The target is a DUF3806 domain-containing protein from Verrucomicrobiaceae, or possibly one domain of it.

Target sequence: MSQITTRPPNAEEQSILDGATAWVNELLEKEFKTKIRLTGTREDIPNLHTMLSEGPYTADPNAELTTFGIVFGHVLAREIPMRWVFYRDEQGSDLALQYQDLELFSFPCDMIFKRVEEGEDINEINLDLMLENLREALAEEAEKMRRSR

The binder is a helical miniprotein of 92 residues.

Starting sequence: SIKKLAEIIREELKKLKSLAEEFGFEDLIPIIEEFIEVLENIPEEERLKRMRELFIPYADFLDGVEAPDEFALQAITVATLVRRYIRRLASQ

Predicted starting complex, target first:
């Protein structure tokens, strides 16, 4: 009936993924007056927390949350065995992270926006905890899927 | 709330329309306009089917587009938000 399809990001999508990092690096330099650059590792999380708590920085705070979501997605892909894909199903499409070779996906563009839209205080969003909870949940679900064949 | 999400999506669609006009993506403009029409003029309880139908050609556009980063990021932002809205409508 409905099916999930994925493919690697194309050149433009990869440019968007890289551009999110570049945009945040510009924000660090211009708004925070620092030469610190994002590494794509968990070391980025304190900077992301600071930037989330002190925002917004543009007239479009929702697009900002998508961009910060992509940067967090780079951290997730580094720390958890996930890779960026272009994801599509009957409900729509999005840039996503796929866990190993399984039909297990995370949607970083939506992760921060979702919490804010649901009423969570942006100062209370804990990206370290989200990473660890996601790591545990994906590992458990992957184990269940392999057991059920 | 779902009403607030619809308002946000309308605003992001208007911005995307302006960018599509600026960059000459004429094929996307009718799709954007139909999304806006649904969000402005169709009662919420009737939106699910139409939103799903419109998202098909929208997703096909995203799959094939070569666009400046500013446009492409806005288009993905809209895709993310619309997908979230469709899921919210479906769970009512």
């Amino acid at each position: 009936m409905s099916q999930i399809t994925t493919r690697p990001p194309n050149a433009e999508e990869q440019s968007i993924l890289d551009g999110a990092t570049a945009w945040v690096n510009e924000l660090l330099e211009k708004e925070f007056k620092t030469k610190i650059r994002l590494t794509g590792t968990r070391e980025d999380i304190p900077n992301l927390h600071t930037m989330l708590s002190e925002g917004p920085y543009t007239a479009d705070p929702n697009a900002e949350l998508t961009t910060f979501g992509i940067v967090f997605g780079h951290v997730l892909a580094r720390e958890i065995p996930m890779r960026w894909v272009f994801y599509r199903d009957e409900q729509g499409s999005d840039l996503a992270l796929q866990y190993q070779d399984l039909e297990l996906f995370s949607f970083p563009c939506d992760m921060i926006f979702k919490r804010v839209e649901e009423g969570e205080d942006i100062n209370e969003i804990n990206l370290d905890l989200m990473l660890e909870n996601l790591r545990e949940a994906l590992a458990e679900e992957a184990e269940k899927m392999r057991r059920s064949r | 709330s779902i009403k607030k999400l619809a308002e946000i999506i309308r605003e992001e669609l208007k911005k995307l329309k302006s960018l599509a006009e600026e960059f000459g993506f004429e094929d996307l403009i009718p799709i954007i306009e139909e999304f806006i029409e649904v969000l402005e003029n169709i009662p919420e309880e009737e939106r699910l089917k139409r939103m799903r139908e419109l998202f098909i050609p929208y997703a096909d556009f995203l799959d094939g587009v070569e666009a400046p980063d500013e446009f492409a990021l806005q288009a993905i932002t809209v895709a993310t938000l619309v997908r979230r809205y469709i899921r919210r409508l479906a769970s009512q």

The target's site combines helical surfaces (around I16, T66 and F113) with strands from F86 to L95 and the loop between them, which carries E90 and Q91. The binder meets it with helices 1, 3 and 4. Every structure and binding outcome here is predicted, and none is measured. Each round mutates the parent, meaning the best design so far.

## Round 1: A59->K

According to the prediction, the A59->K variant binds far worse than the parent. The small alanine on helix 3 rests against the target's R88, while the lysine variant cannot be placed reliably. A long, positive side chain may crowd and repel that arginine. Alanine stays.

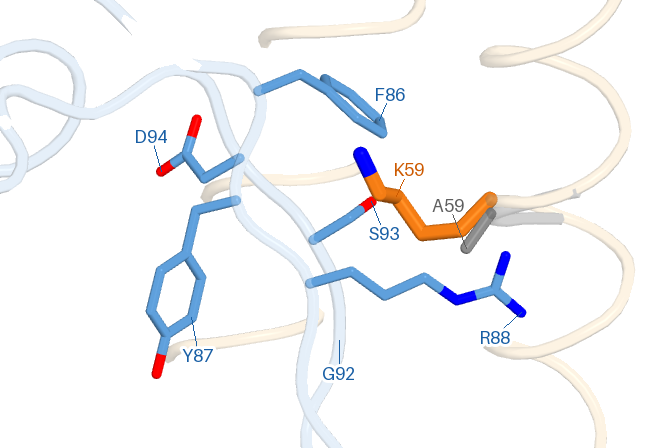
A59->K laid onto the parent's pose near the target's F86, Y87 and R88, with the old side chain gray, the new one orange and target residues blue. Here and below, any dashes link polar atoms that lie close in one sampled model; the discussion ignores those that don't recur across predictions.

## Round 2: E66->R

E66->R leaves the binder's predicted hold on the target tighter. The loop glutamate has no lasting contact, and arginine only grazes the target's E12, but the backbone of binder A67 gains a hydrogen bond to that residue. Reversing the charge plausibly eases the loop's approach to an acidic patch. This variant becomes the parent.

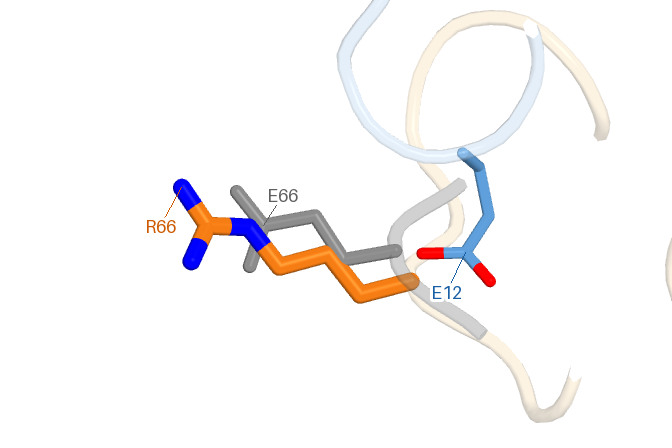
E66->R beside the target's E12.

## Round 3: F55->H

Under F55->H, modelled binding is far worse. The phenylalanine on helix 3 lies against the target's G92 and S93, and with histidine no dependable arrangement emerges. The smaller, more polar ring may cover that surface less well in this parent, though there are no new contacts to judge by. The mutation is dropped.

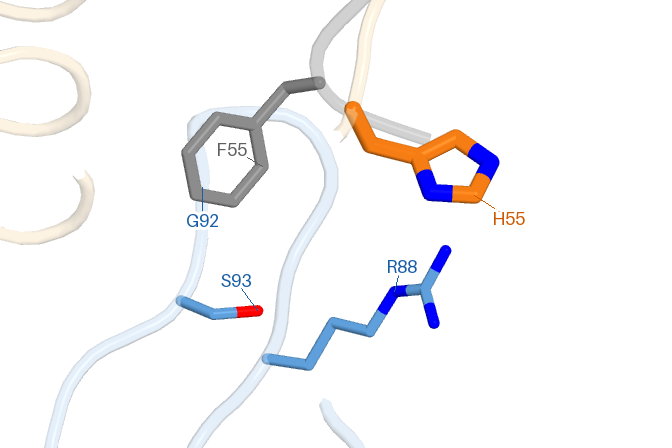
F55->H laid onto the parent's pose near the target's R88, G92 and S93.

## Round 4: L73->I

L73->I is expected to weaken binding greatly. Leucine on helix 4 brushes the target's I16, T66 and T67, whereas isoleucine settles against I16 alone. Elsewhere, binder A59, T80 and R83 lose their packing with the target's R88, D94 and G92, respectively. Isoleucine branches nearer the backbone, which may disturb how the helix sits. Leucine is kept.

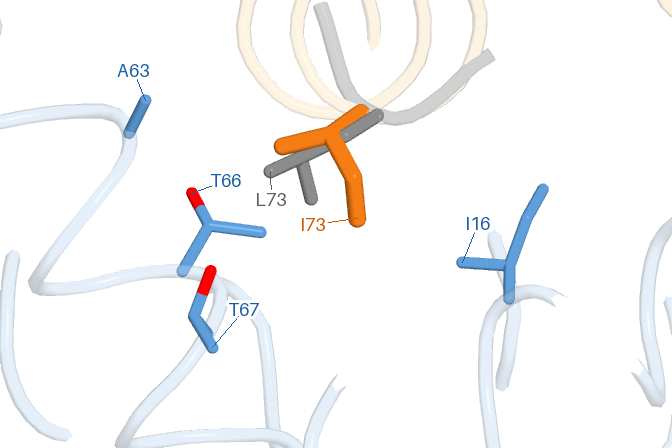
L73->I among the target's I16, A63, T66 and T67.

## Round 5: R52->I

The prediction has the R52->I variant binding worse than the parent. Arginine on helix 3 lightly touches the target's E90 and Q91, while isoleucine just reaches E90. Binder F55 gains contact with Q91, but binder R87 loses it. A long, positive hydrogen-bond donor probably suits this polar loop better than a short hydrocarbon. Arginine stays.

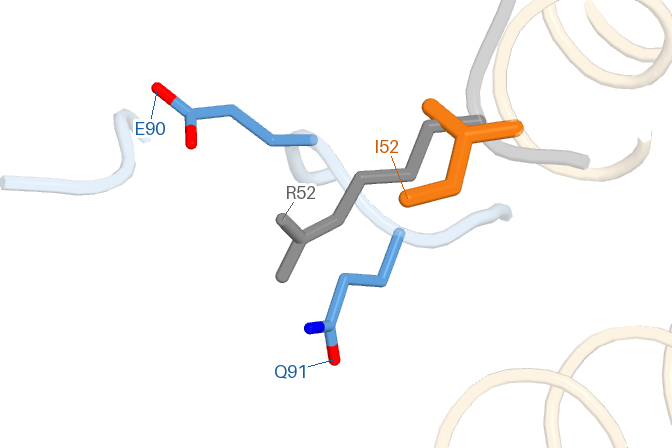
R52->I near the target's E90 and Q91.

## Round 6: A72->M

A72->M makes the computed hold far tighter. Alanine on helix 4 contacts only the target's I16, whereas methionine lies against both I16 and E12, probably filling space that alanine leaves empty. Binder A67 loses its hydrogen bond, but binder R52 forms one with the target's Q91. Binder T77 and R83 also gain packing with the target's A63 and Q91, respectively, suggesting a better fit across the site. The new parent carries R66 and M72.

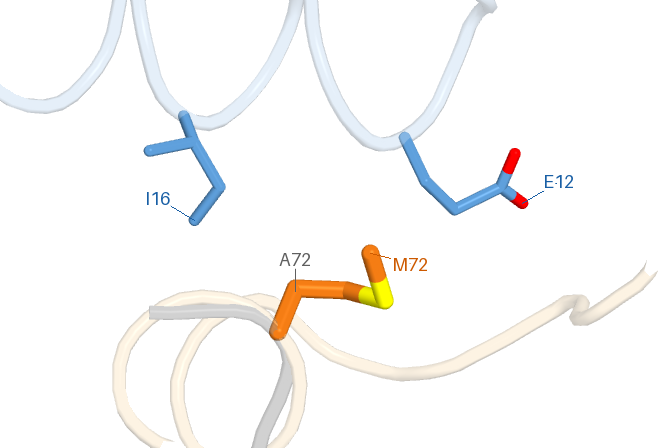
A72->M with the target's E12 and I16.

## Round 7: Q74->I

Under Q74->I, predicted binding is essentially unaffected. Either side chain at this helix 4 position only skims the target's D60 and A63. Binder I8 gains a contact while binder E12, L73 and T77 lose some, with no clear net effect. The position seems too peripheral to reward a hydrophobic residue, and glutamine remains.

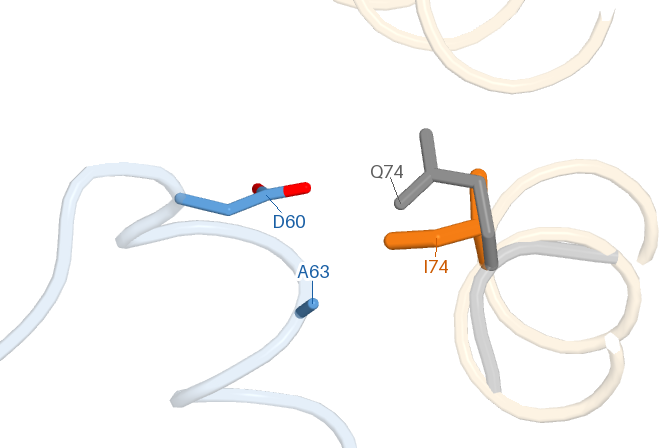
Q74->I near the target's D60 and A63.

## Round 8: F55->H

On the current parent, F55->H is expected to strengthen binding. Where phenylalanine lies against the target's G92 and S93, histidine nestles against E90, Q91 and G92 and hydrogen-bonds to the backbone of E90 and G92, which a phenyl ring cannot do. Binder L62 gains a backbone hydrogen bond to the target's N10, while binder R83 loses contact with Q91.

The same mutation fails in round 3, and the only difference between the two parents is A72->M. Methionine may seat the binder so that histidine can find its partners. H55 joins the parent.

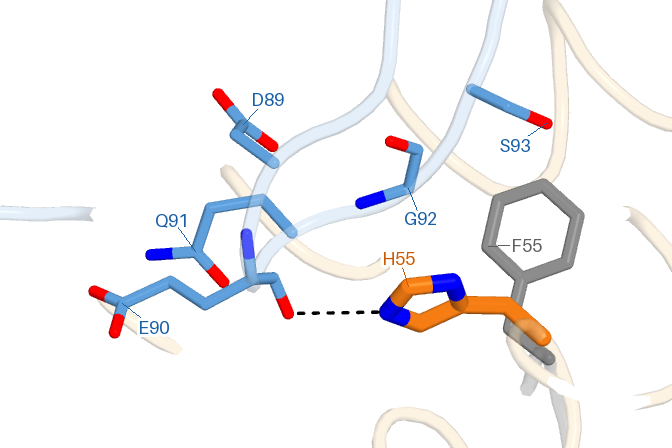
F55->H beside the target's D89 through S93.

## Round 9: R52->K

According to the model, the R52->K variant binds far worse than the parent. Arginine hydrogen-bonds to the target's Q91, but lysine merely grazes E90. The binder shifts, and its H55 loses both backbone hydrogen bonds and its packing with Q91. Positive charge alone appears insufficient: taken with round 5, this suggests that arginine's reach and its broad hydrogen-bonding tip matter. R52 is retained.

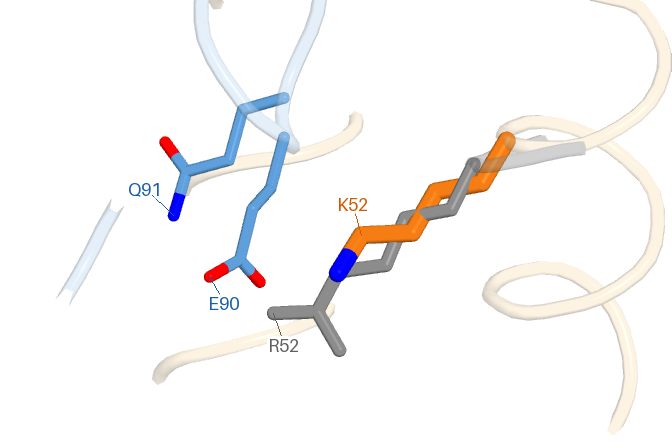
R52->K near the target's E90 and Q91.

## Round 10: A59->K

A59->K, now on the updated parent, leaves the predicted hold far looser. Alanine still sits against the target's R88, and lysine again yields no trustworthy complex. The intervening mutations do not make this substitution tolerable, so alanine stays.

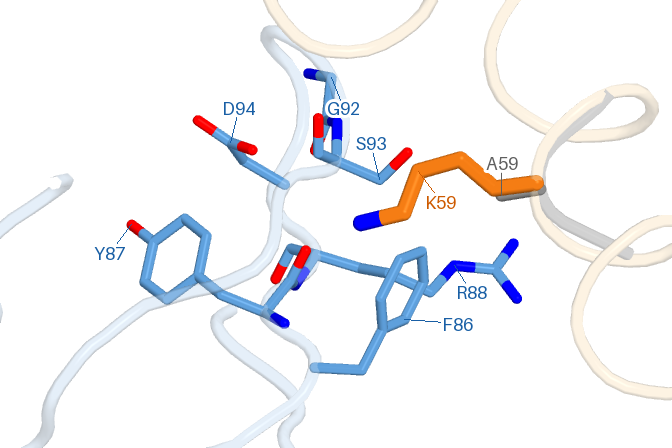
A59->K laid onto the parent's pose near the target's F86, R88 and D94.

## Round 11: A59->E

Under A59->E, computed binding is worse. Glutamate replaces alanine's simple contact with a salt bridge to the target's R88 and packing against F86, and binder R83 regains Q91. However, binder H55 loses its two backbone hydrogen bonds and its contact with Q91. Since both charges fare worse than alanine, size is probably the shared problem, and even an attractive salt bridge can cost more than it returns. The parent is unchanged.

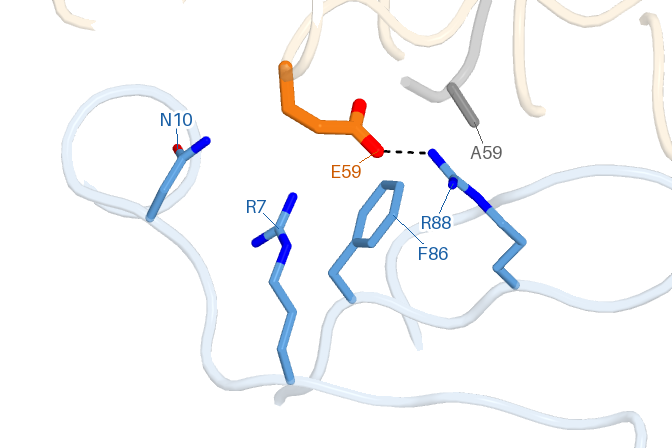
A59->E, with the old binder laid onto the new pose, near the target's R7, N10, F86 and R88.

## Round 12: L62->A

L62->A is expected to weaken binding severely. Leucine on helix 3 hydrogen-bonds to the target's N10 through its backbone, and the alanine variant finds no convincing placement. Alanine has the same backbone, so that contact does not explain the loss. The leucine side chain may instead support the binder's own fold. It stays.

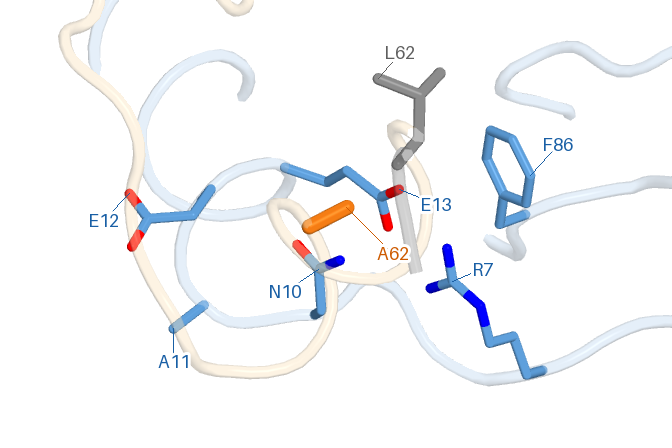
L62->A laid onto the parent's pose near the target's R7, N10, E12 and F86.

## Round 13: L5->I

By prediction, the L5->I variant binds about as well as the parent. Leucine on helix 1 leans on the target's F113, while isoleucine leans on E117, a helical turn away. One contact seems to compensate for the other, and leucine is kept.

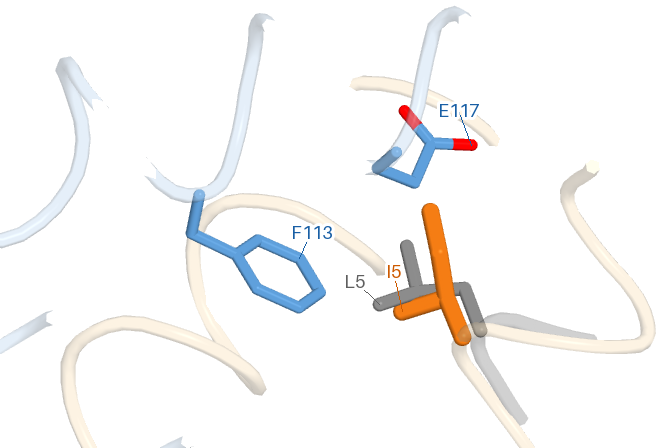
L5->I with the target's F113 and E117.

## Round 14: A90->L

A90->L leaves the modelled hold about as it was. Alanine near the end of helix 4 hardly reaches the target's Q91, and leucine makes fuller contact. Meanwhile, binder R52 trades its hydrogen bond with Q91 for a salt bridge with the target's E90, and binder R83 loses contact with Y87. The gains and losses appear to cancel, so alanine remains.

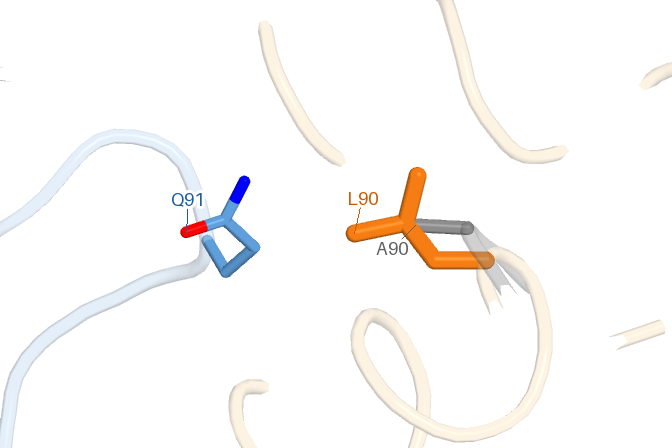
A90->L beside the target's Q91.

## Round 15: R84->F

Under R84->F, predicted binding shows no clear change. Arginine on helix 4 lies against the target's D110, F113 and K114, forming a salt bridge with D110 but sitting near the like-charged K114. Phenylalanine keeps the packing with F113 and K114 and sheds both the attraction and the repulsion, which may balance out. The parent keeps arginine.

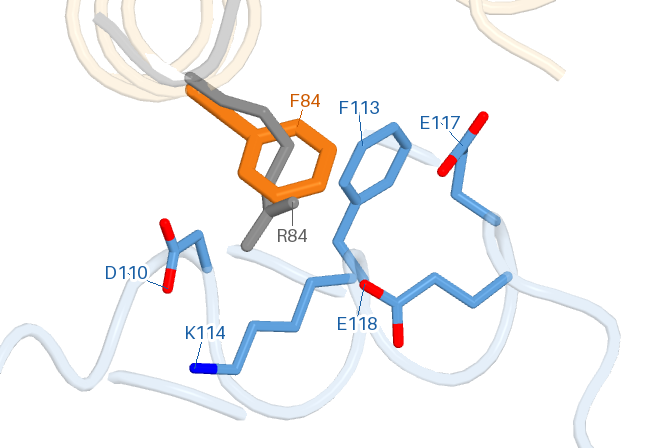
R84->F among the target's D110, F113, K114, E117 and E118.

## Round 16: D69->L

D69->L is expected to weaken binding sharply. Aspartate on helix 4 hydrogen-bonds to the target's S15 and rests against I16, while the leucine variant cannot be docked with any certainty. Leucine might seem a natural neighbor for I16, but its side chain cannot hydrogen-bond, a likely reason for the loss. Aspartate stays.

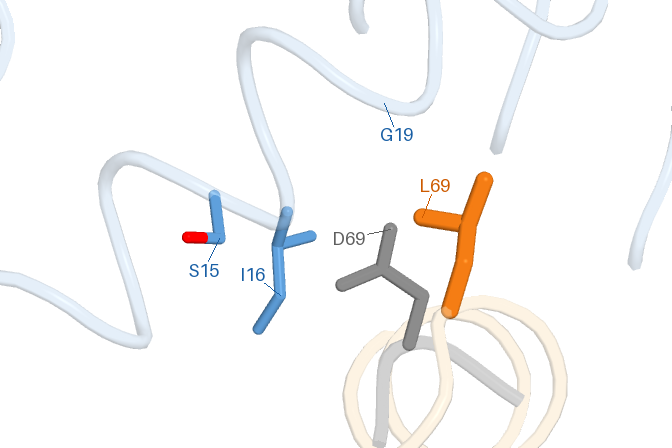
D69->L laid onto the parent's pose near the target's S15, I16 and G19.

## The resulting design

The best design is the one from round 8, carrying E66->R, A72->M and F55->H. It is predicted to bind far better than the start, with a confidently modelled interface.

Final sequence: SIKKLAEIIREELKKLKSLAEEFGFEDLIPIIEEFIEVLENIPEEERLKRMRELHIPYADFLDGVRAPDEFMLQAITVATLVRRYIRRLASQ

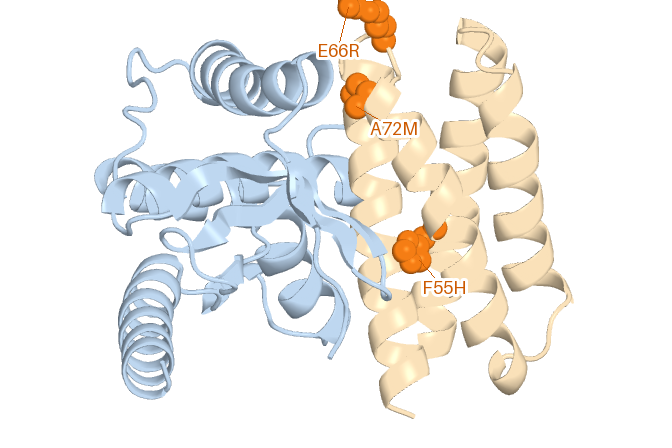
The whole final complex, with the target pale blue, the binder pale orange and side chains that differ from the start as orange spheres.

## What this target wants

Around the target's E12, S15 and I16, the predictions favor a long, flexible hydrophobic residue at binder position 72, a hydrogen-bonding aspartate at 69, and arginine over glutamate at 66. At the target's E90 to G92, they favor arginine at binder position 52 and histidine at 55, the latter only with M72 present. Against the target's R88, binder position 59 does best with a small side chain.

Binder D60 and D63 add salt bridges to the target's R88, while binder T80 and R83 engage the target's D94 and D89, although these positions are untested. Binder positions 5, 74, 84 and 90 tolerate the substitutions tried without a clear gain.

The predictions argue against long charged residues at binder position 59, lysine or isoleucine at 52, leucine at 69, and replacing the leucines at 62 and 73 with alanine and isoleucine, respectively. They favor mutations that fit the whole interface, since a new local contact can be outweighed by losses elsewhere.